# Tuning a nanobody against an iron-sulfur cluster assembly protein

The target is the iron-sulfur cluster assembly accessory protein from an Archaeoglobi archaeon.

Target sequence: MVSISEEAIEEIKNVMEAEGLENSYLRIYISGVNCSGVQFGLALDDEVREGDVKTEIGGINVVYEEILEDYLKDIEISVIDTEFGKRFLIKTSSPDFCGSCGGC

Starting nanobody, numbered sequentially rather than by an antibody scheme: QVQLVESGGGLVQAGDSLRLACAASGITSSIKLMGWFRQAPGKEREYIARISRRGAYIYYADSVKGRYTISRDNAKNTAYLQMNSLKPEDTANYYCAASRRPRLYAPDYNYDYWGQGTQVTVSS

Predicted structure:
């Protein structure tokens, strides 16, 4: 199950409002694959496609392809404060991305 | 449908500044995000900065925070990267990229359009 922290929900809504995209969806997708596993991405999307799962988390409409369900079951989306604003973090049930290819 | 052309690269000394530009042409109304990436020989492409269409959502990689500034001029469909206090480690091909959708998480390399790159060389 995808979880989104209260602070991340607020920041997503702030980005939507600031960019004039209040009616968009938060799309979770695979942005790449490396030797440590799957890399996730977050985008604002204006459409729902066949094969998407639609859900709502804290007033955010969330979409993702159904085939990703097993990859997304334990992801946590949060934010941290930086001197340049908030930055989104995505954590998975996998504790790190170190693997046989020497990643970390 | 969208073409990106980078300019402003060159050879400079450590401590110098450079300003890169990325001019977009074609169906530019579809662009929601513009970003800058770099790649040194033998290394993976590094995501360094991005800016949303309205400028409200900006990101910098830790490696360039405080030294680089991204901006854009929507009337010219152009994004800029101001690079200050350049170091030899900043030597790379710098690539502009554009996305039809805002991308909230960084790094994210799934941009729809890419430029051909402009070389920045910083000598010590």
């Amino acid at each position: 199950m995808v979880s989104i922290s209260e602070e991340a929900i607020e920041e997503i809504k702030n980005v939507m409002e600031a960019e004039g995209l209040e009616n968009s969806y938060l799309r979770i997708y695979i942005s790449g694959v490396n030797c440590s596993g799957v890399q996730f991405g977050l985008a604002l999307d204006d459409e729902v496609r066949e094969g998407d799962v639609k859900t709502e988390i804290g007033g955010i409409n969330v979409v993702y392809e159904e085939i990703l369900e097993d990859y997304l079951k334990d992801i946590e989306i949060s934010v941290i404060d930086t001197e340049f604003g908030k930055r989104f973090l995505i954590k998975t049930s996998s504790p790190d991305f170190c693997g046989s290819c020497g990643g970390c | 449908q969208v073409q990106l052309v980078e300019s402003g690269g060159g050879l400079v000394q450590a401590g110098d500044s450079l300003r890169l530009a990325c001019a977009a042409s074609g169906i530019t109304s579809s662009i929601k995000l513009m970003g800058w990436f770099r790649q040194a020989p033998g290394k993976e492409r590094e995501y360094i900065a991005r800016i949303s269409r309205r400028g409200a959502y900006i990101y910098y990689a830790d490696s360039v925070k405080g030294r680089y500034t991204i901006s854009r001029d929507n009337a010219k469909n152009t994004a800029y990267l101001q690079m200050n206090s350049l170091k030899p480690e900043d030597t790379a091909n710098y690539y502009c990229a554009a996305s039809r959708r805002p991308r909230l998480y960084a790094p994210d390399y799934n941009y729809d359009y890419w430029g051909q790159g402009t070389q920045v060389t910083v000598s010590s």

All structures and binding effects described here are computed, not measured.

## CDR3 along the target's strands

The first mutant is R101N+D108W. Swap in this pair and the nanobody ends up a far weaker predicted binder than the starting sequence, our initial working design. Binder R101 makes a salt bridge with target D45, despite lying near the target's positive R27 and R49, and binder D108 hydrogen-bonds to target Y29. Losing either interaction could hurt, but the mutant has no reliable bound structure to inspect.

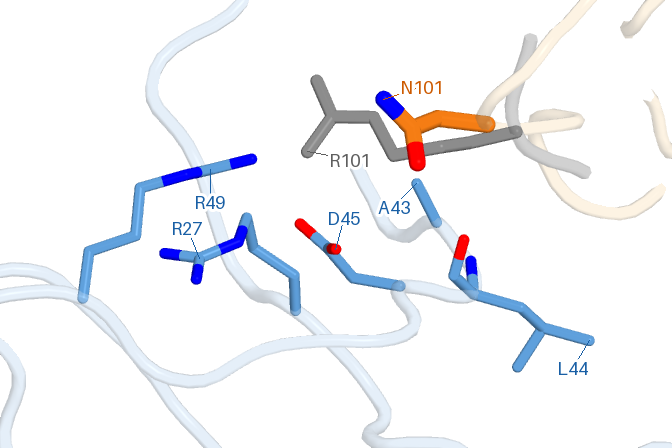
R101N, with the old side chain in gray, the new one in orange, and target residues including R27, D45 and R49 in blue. Only one of the repeated predictions is pictured each time, with dashes for its possible hydrogen bonds; only those that persist from model to model count as bonds in the text.

Predicted binding by R103S+L104I trails far behind that of the working design. Binder position 103 trades a hydrogen bond to target Y29 for one to the backbone of target L42. Isoleucine at 104 keeps leucine's backbone bond to L42 and its packing against target L42, L44 and F88. Binder Y59 leaves target R87, but the contacts hardly explain so large a drop.

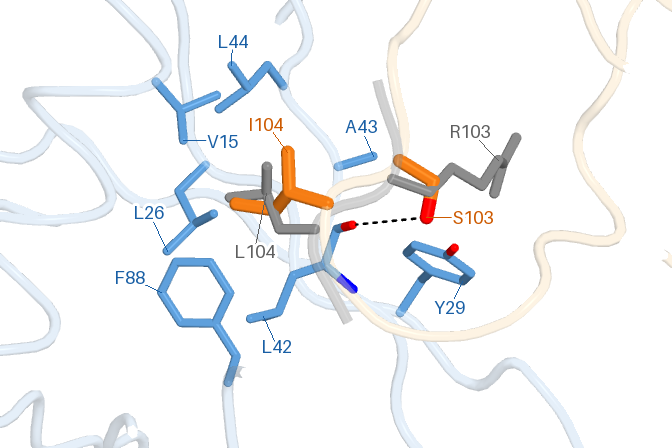
R103S+L104I beside target Y29, L42, L44 and F88.

The modelled effect of Y57F+L104K on binding is strongly negative, and no convincing complex emerges. Binder Y57, in CDR2, rests on target V15 and F88, and phenylalanine preserves its ring. Lysine seems the likelier culprit, since it puts a charge where L104 meets a hydrophobic patch.

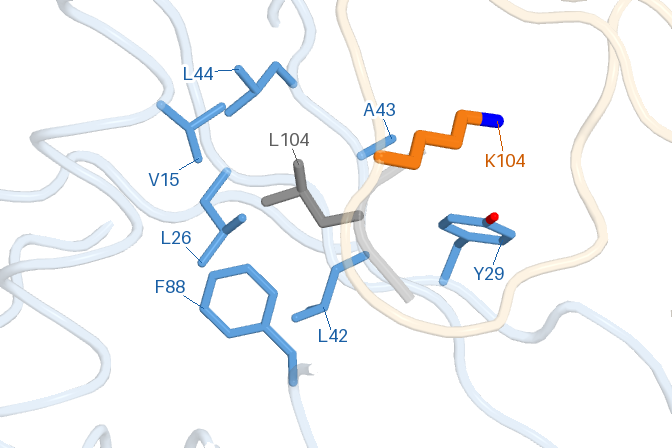
L104K with target L42, L44 and F88.

Following Y59Q+L104V, the nanobody is expected to bind much less tightly. Glutamine removes the binder ring that lies against target R87, while valine shortens the side chain reaching into the hydrophobic patch. Both could cost packing, though the mutant's placement is too uncertain to tell.

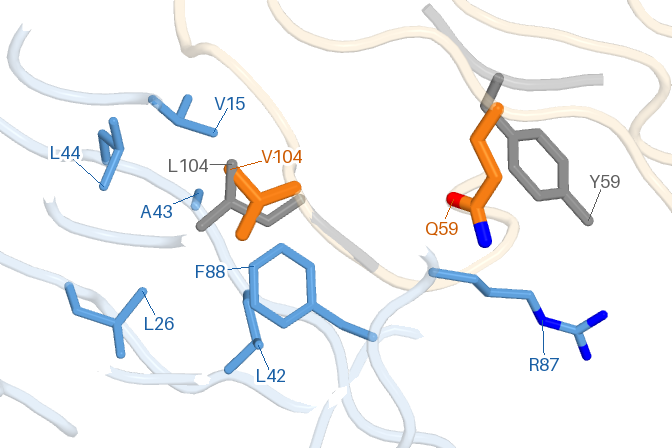
Y59Q+L104V near target L42, L44, R87 and F88.

Against this target, R103G is a far worse predicted binder than the working design, with no dependable binding geometry. This single change removes the side chain that hydrogen-bonds to target Y29. Glycine may also loosen CDR3 just where its neighbors, binder P102 and L104, pair with the target's backbone.

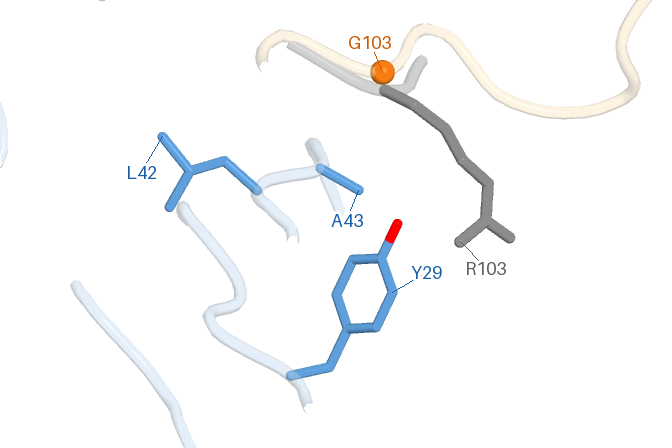
R103G next to target Y29, L42 and A43.

Swap in R103L+A106D and the nanobody ends up a stronger predicted binder, so this becomes the working design. Binder L103 only grazes the target, but D106 packs against and hydrogen-bonds to target Y29, where alanine had no steady contact. Binder D108 moves from Y29 to target S31 and G32, and binder Y105 gains a backbone bond to target L42. Aspartate plausibly takes over the job of holding Y29, although neither change is tested alone.

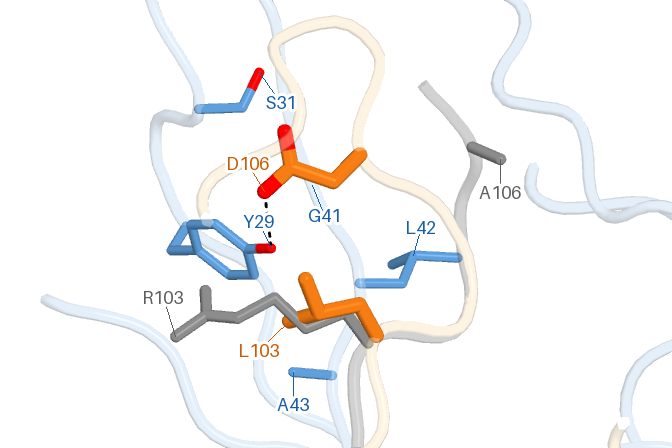
R103L+A106D with target Y29, S31, L42 and A43.

## The hydrophobic patch and its polar rim

Computed binding by Y105G+D108E falls far short of the new working design's. Binder Y105 spreads across target L42, F88, L89 and I90, and glycine gives up that entire ring. Glutamate lengthens the side chain facing target S31 and G32. The lost ring looks more damaging, but there is no trustworthy complex to confirm it.

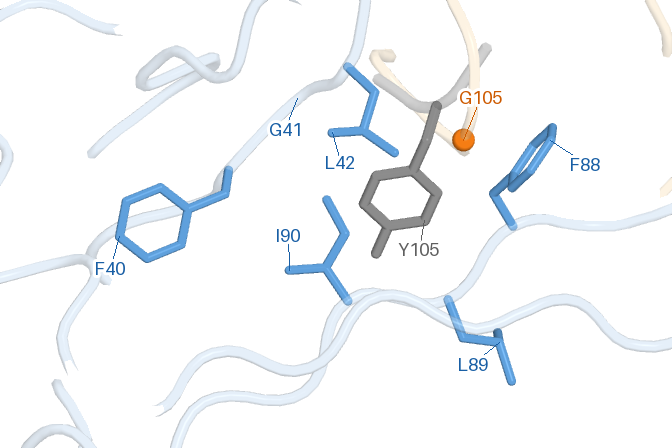
Y105G against target L42, F88, L89 and I90.

The predicted effect of L104I+D106N is sharply negative, and the nanobody finds no well-defined position. Both changes look mild: one moves a branch in the side chain facing target L42 and L44, and the other neutralizes the partner of target Y29. Both mutants carrying L104I have fared badly, suggesting that shape matters here as well as hydrophobicity.

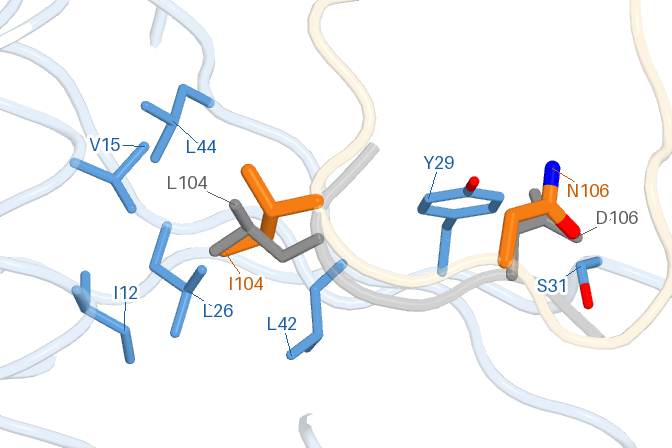
L104I+D106N among target Y29, S31, L42 and L44.

Following Y57V+L104E, the nanobody is predicted to bind less tightly, and it shifts on the target. Binder V57 keeps target V15 but loses F88. Binder E104 leaves the hydrophobic patch to hydrogen-bond with target Y29, as might be expected of a charge avoiding burial. In the new arrangement, binder K32 gains a salt bridge to target D46, while binder Y59 and D62 lose target R87.

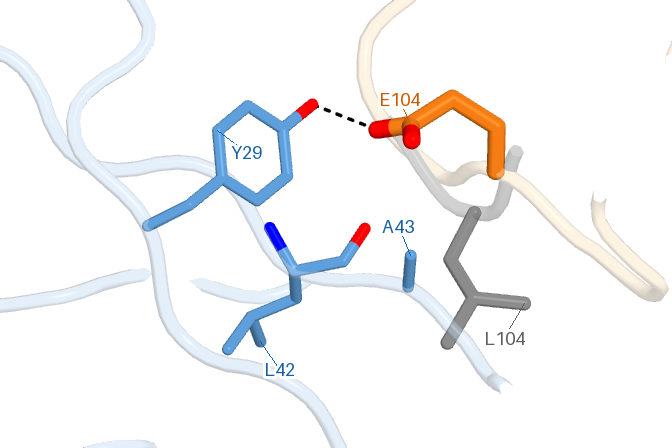
L104E near target Y29, L42 and A43, with the old binder laid onto the new pose.

## The contacts around target E19 and S31

R54N+D106A is modelled as a much worse binder than the working design and cannot be placed with confidence. Binder R54 belongs to the CDR2 turn that hydrogen-bonds around target E19, at the end of a helix. Asparagine may disturb that hold, while returning to alanine at 106 removes the side chain bonded to target Y29. Either could contribute.

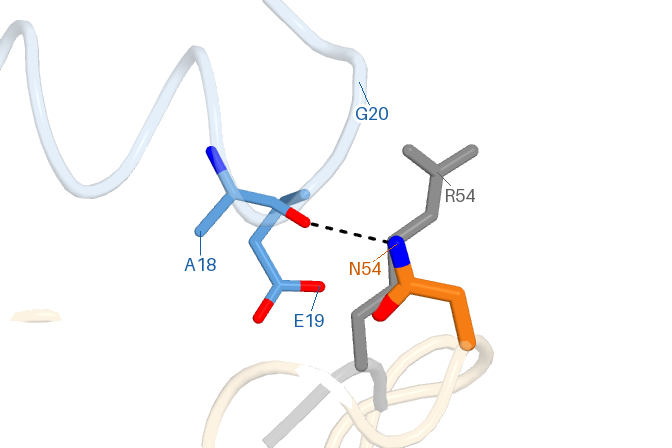
R54N beside target A18, E19 and G20.

Swap in R53K+D108N and predicted binding ends up stronger, so both changes join the working design. Binder K53 keeps the backbone bond that arginine made to target E19. Binder N108 still bonds to target S31 and exchanges target G32 for Q39, perhaps because an amide can donate hydrogen bonds as well as accept them. Nearby, binder D106 gains a bond to S31 and binder P107 settles against S31 and Q39, though binder D62 loses its salt bridge to target R87. The gains cluster around 108, but K53 may share the credit.

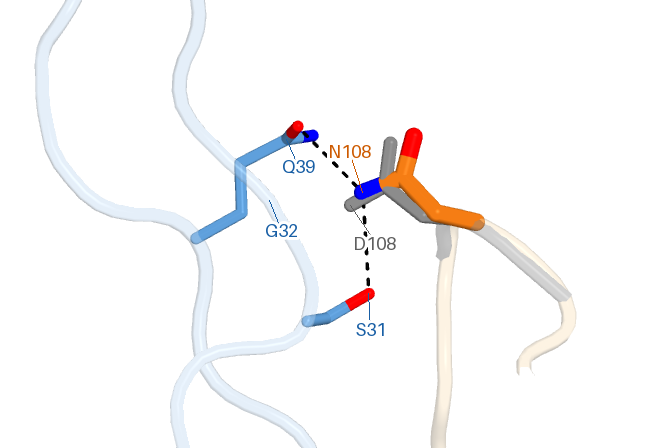
D108N with target S31, G32 and Q39.

## CDR3 from the target's helix to its strands

Predicted binding by P102L surpasses that of the working design, and the change is carried forward. Leucine retains proline's backbone bond to target L44 and its packing on target L21 and L44, then extends to V15 and E19 on the target's helix. Binder K32, in CDR1, also gains contact with L21 and a salt bridge to target D46. Fuller packing or release from proline's backbone constraint could explain the gain.

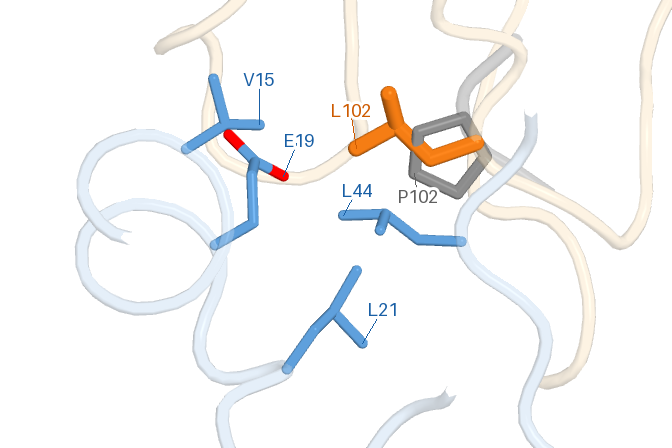
P102L among target V15, E19, L21 and L44.

The computed effect of Y105W+D106Q on binding is negative. Tryptophan still covers target F88 and I90, but binder position 105 loses its backbone bond to target L42. Binder Q106 gives up the bonds to target Y29 and S31 and merely brushes target R87. The larger side chains may keep this stretch from seating closely.

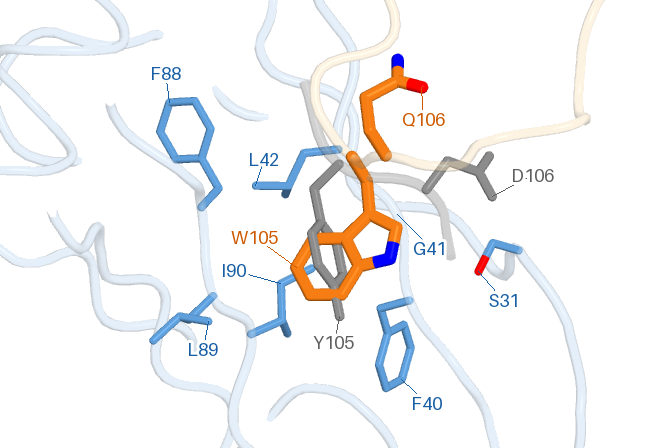
Y105W+D106Q near target S31, L42, F88 and I90.

Following L104M+D106P, the nanobody is expected to hold the target less tightly. Methionine keeps leucine's contacts and adds target A43. Proline touches target S31 but cannot make aspartate's hydrogen bonds, and neighboring binder P107 loses target S31 and Q39. That points toward position 106 as the cause, without clearing methionine.

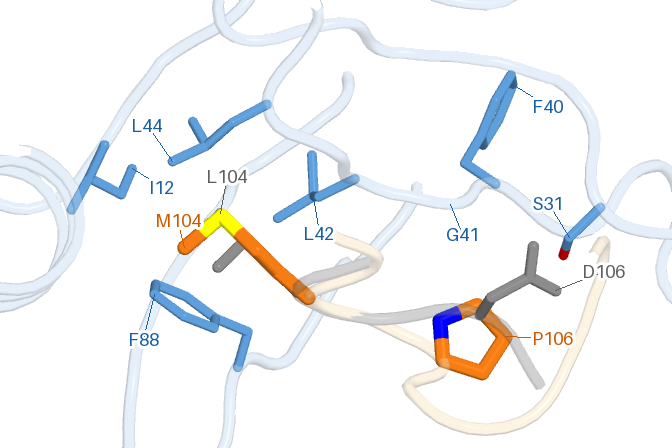
L104M+D106P with target S31, L42, L44 and F88.

Against this target, L102T is predicted to be about as good a binder as the working design, which keeps its leucine. Threonine maintains the backbone bond and packing with target L44 but gives up target V15, E19 and L21. Those contacts therefore look dispensable, and the earlier benefit of P102L may owe more to removing proline than to adding hydrophobic bulk.

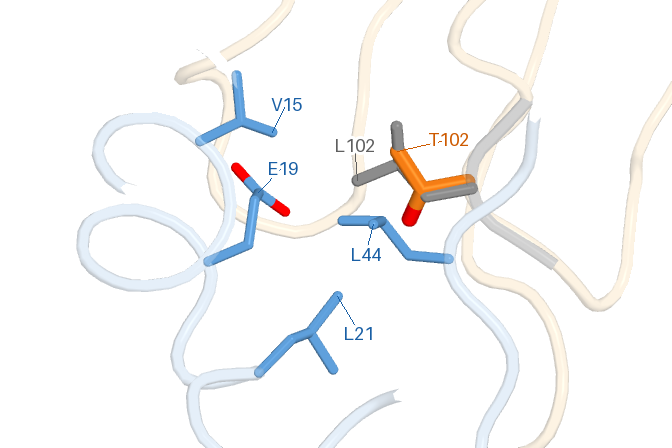
L102T among target V15, E19, L21 and L44.

Swap in R101I+N108D and the nanobody ends up a far weaker predicted binder. Isoleucine removes the like-charge approach to target R27 and still touches target A43 and D45, but it loses target Y29 and offers the acidic D45 no positive partner. Aspartate at 108 drops the bond to target Q39, and binder D106 loses its bond to target S31. The damage could come from either site.

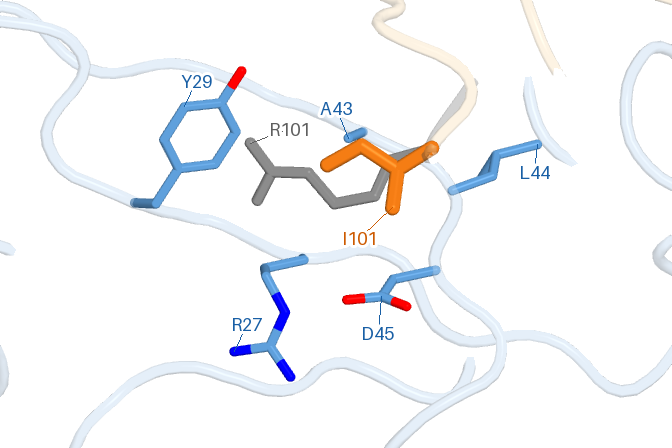
R101I beside target R27, Y29, A43 and D45.

## The whole interface

The best design overall is R53K+P102L+R103L+A106D+D108N. It is predicted to bind far better than the starting nanobody, and its interface is modelled with confidence.

Final sequence: QVQLVESGGGLVQAGDSLRLACAASGITSSIKLMGWFRQAPGKEREYIARISKRGAYIYYADSVKGRYTISRDNAKNTAYLQMNSLKPEDTANYYCAASRRLLLYDPNYNYDYWGQGTQVTVSS

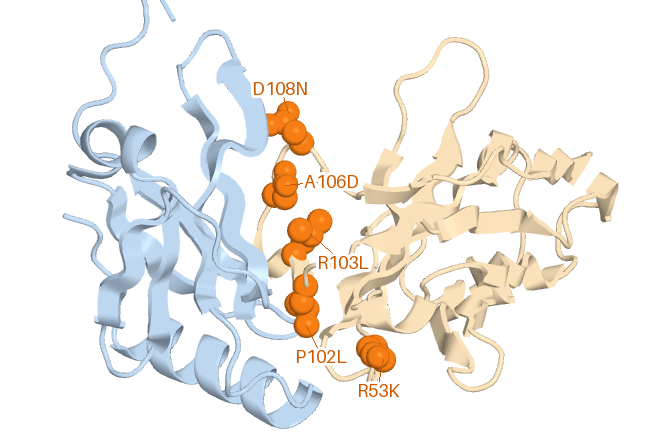
The final complex, with the target in pale blue, the binder in pale orange, and side chains that differ from the start as orange spheres.

The predictions favor a CDR3 that pairs its backbone with target L42 and L44 while laying binder L104 and Y105 on the hydrophobic patch around target F88. Every mutant altering either residue does worse, although each also carries another change. Binder position 102 does well with leucine or threonine, and 103 accepts leucine when accompanied by D106.

Beside that core, the predictions favor short polar side chains: aspartate at binder 106 for target Y29 and S31, and asparagine at 108 for target S31 and Q39. The best design also keeps R101 against target D45, the CDR2 turn around target E19, and tyrosines 57 and 59 on target V15 and R87.

The changes to avoid, on this computed evidence, are charged or beta-branched residues at binder 104, glycine at 103 or 105, proline at 102, and replacements that give up the hydrogen bonds made by 106 and 108.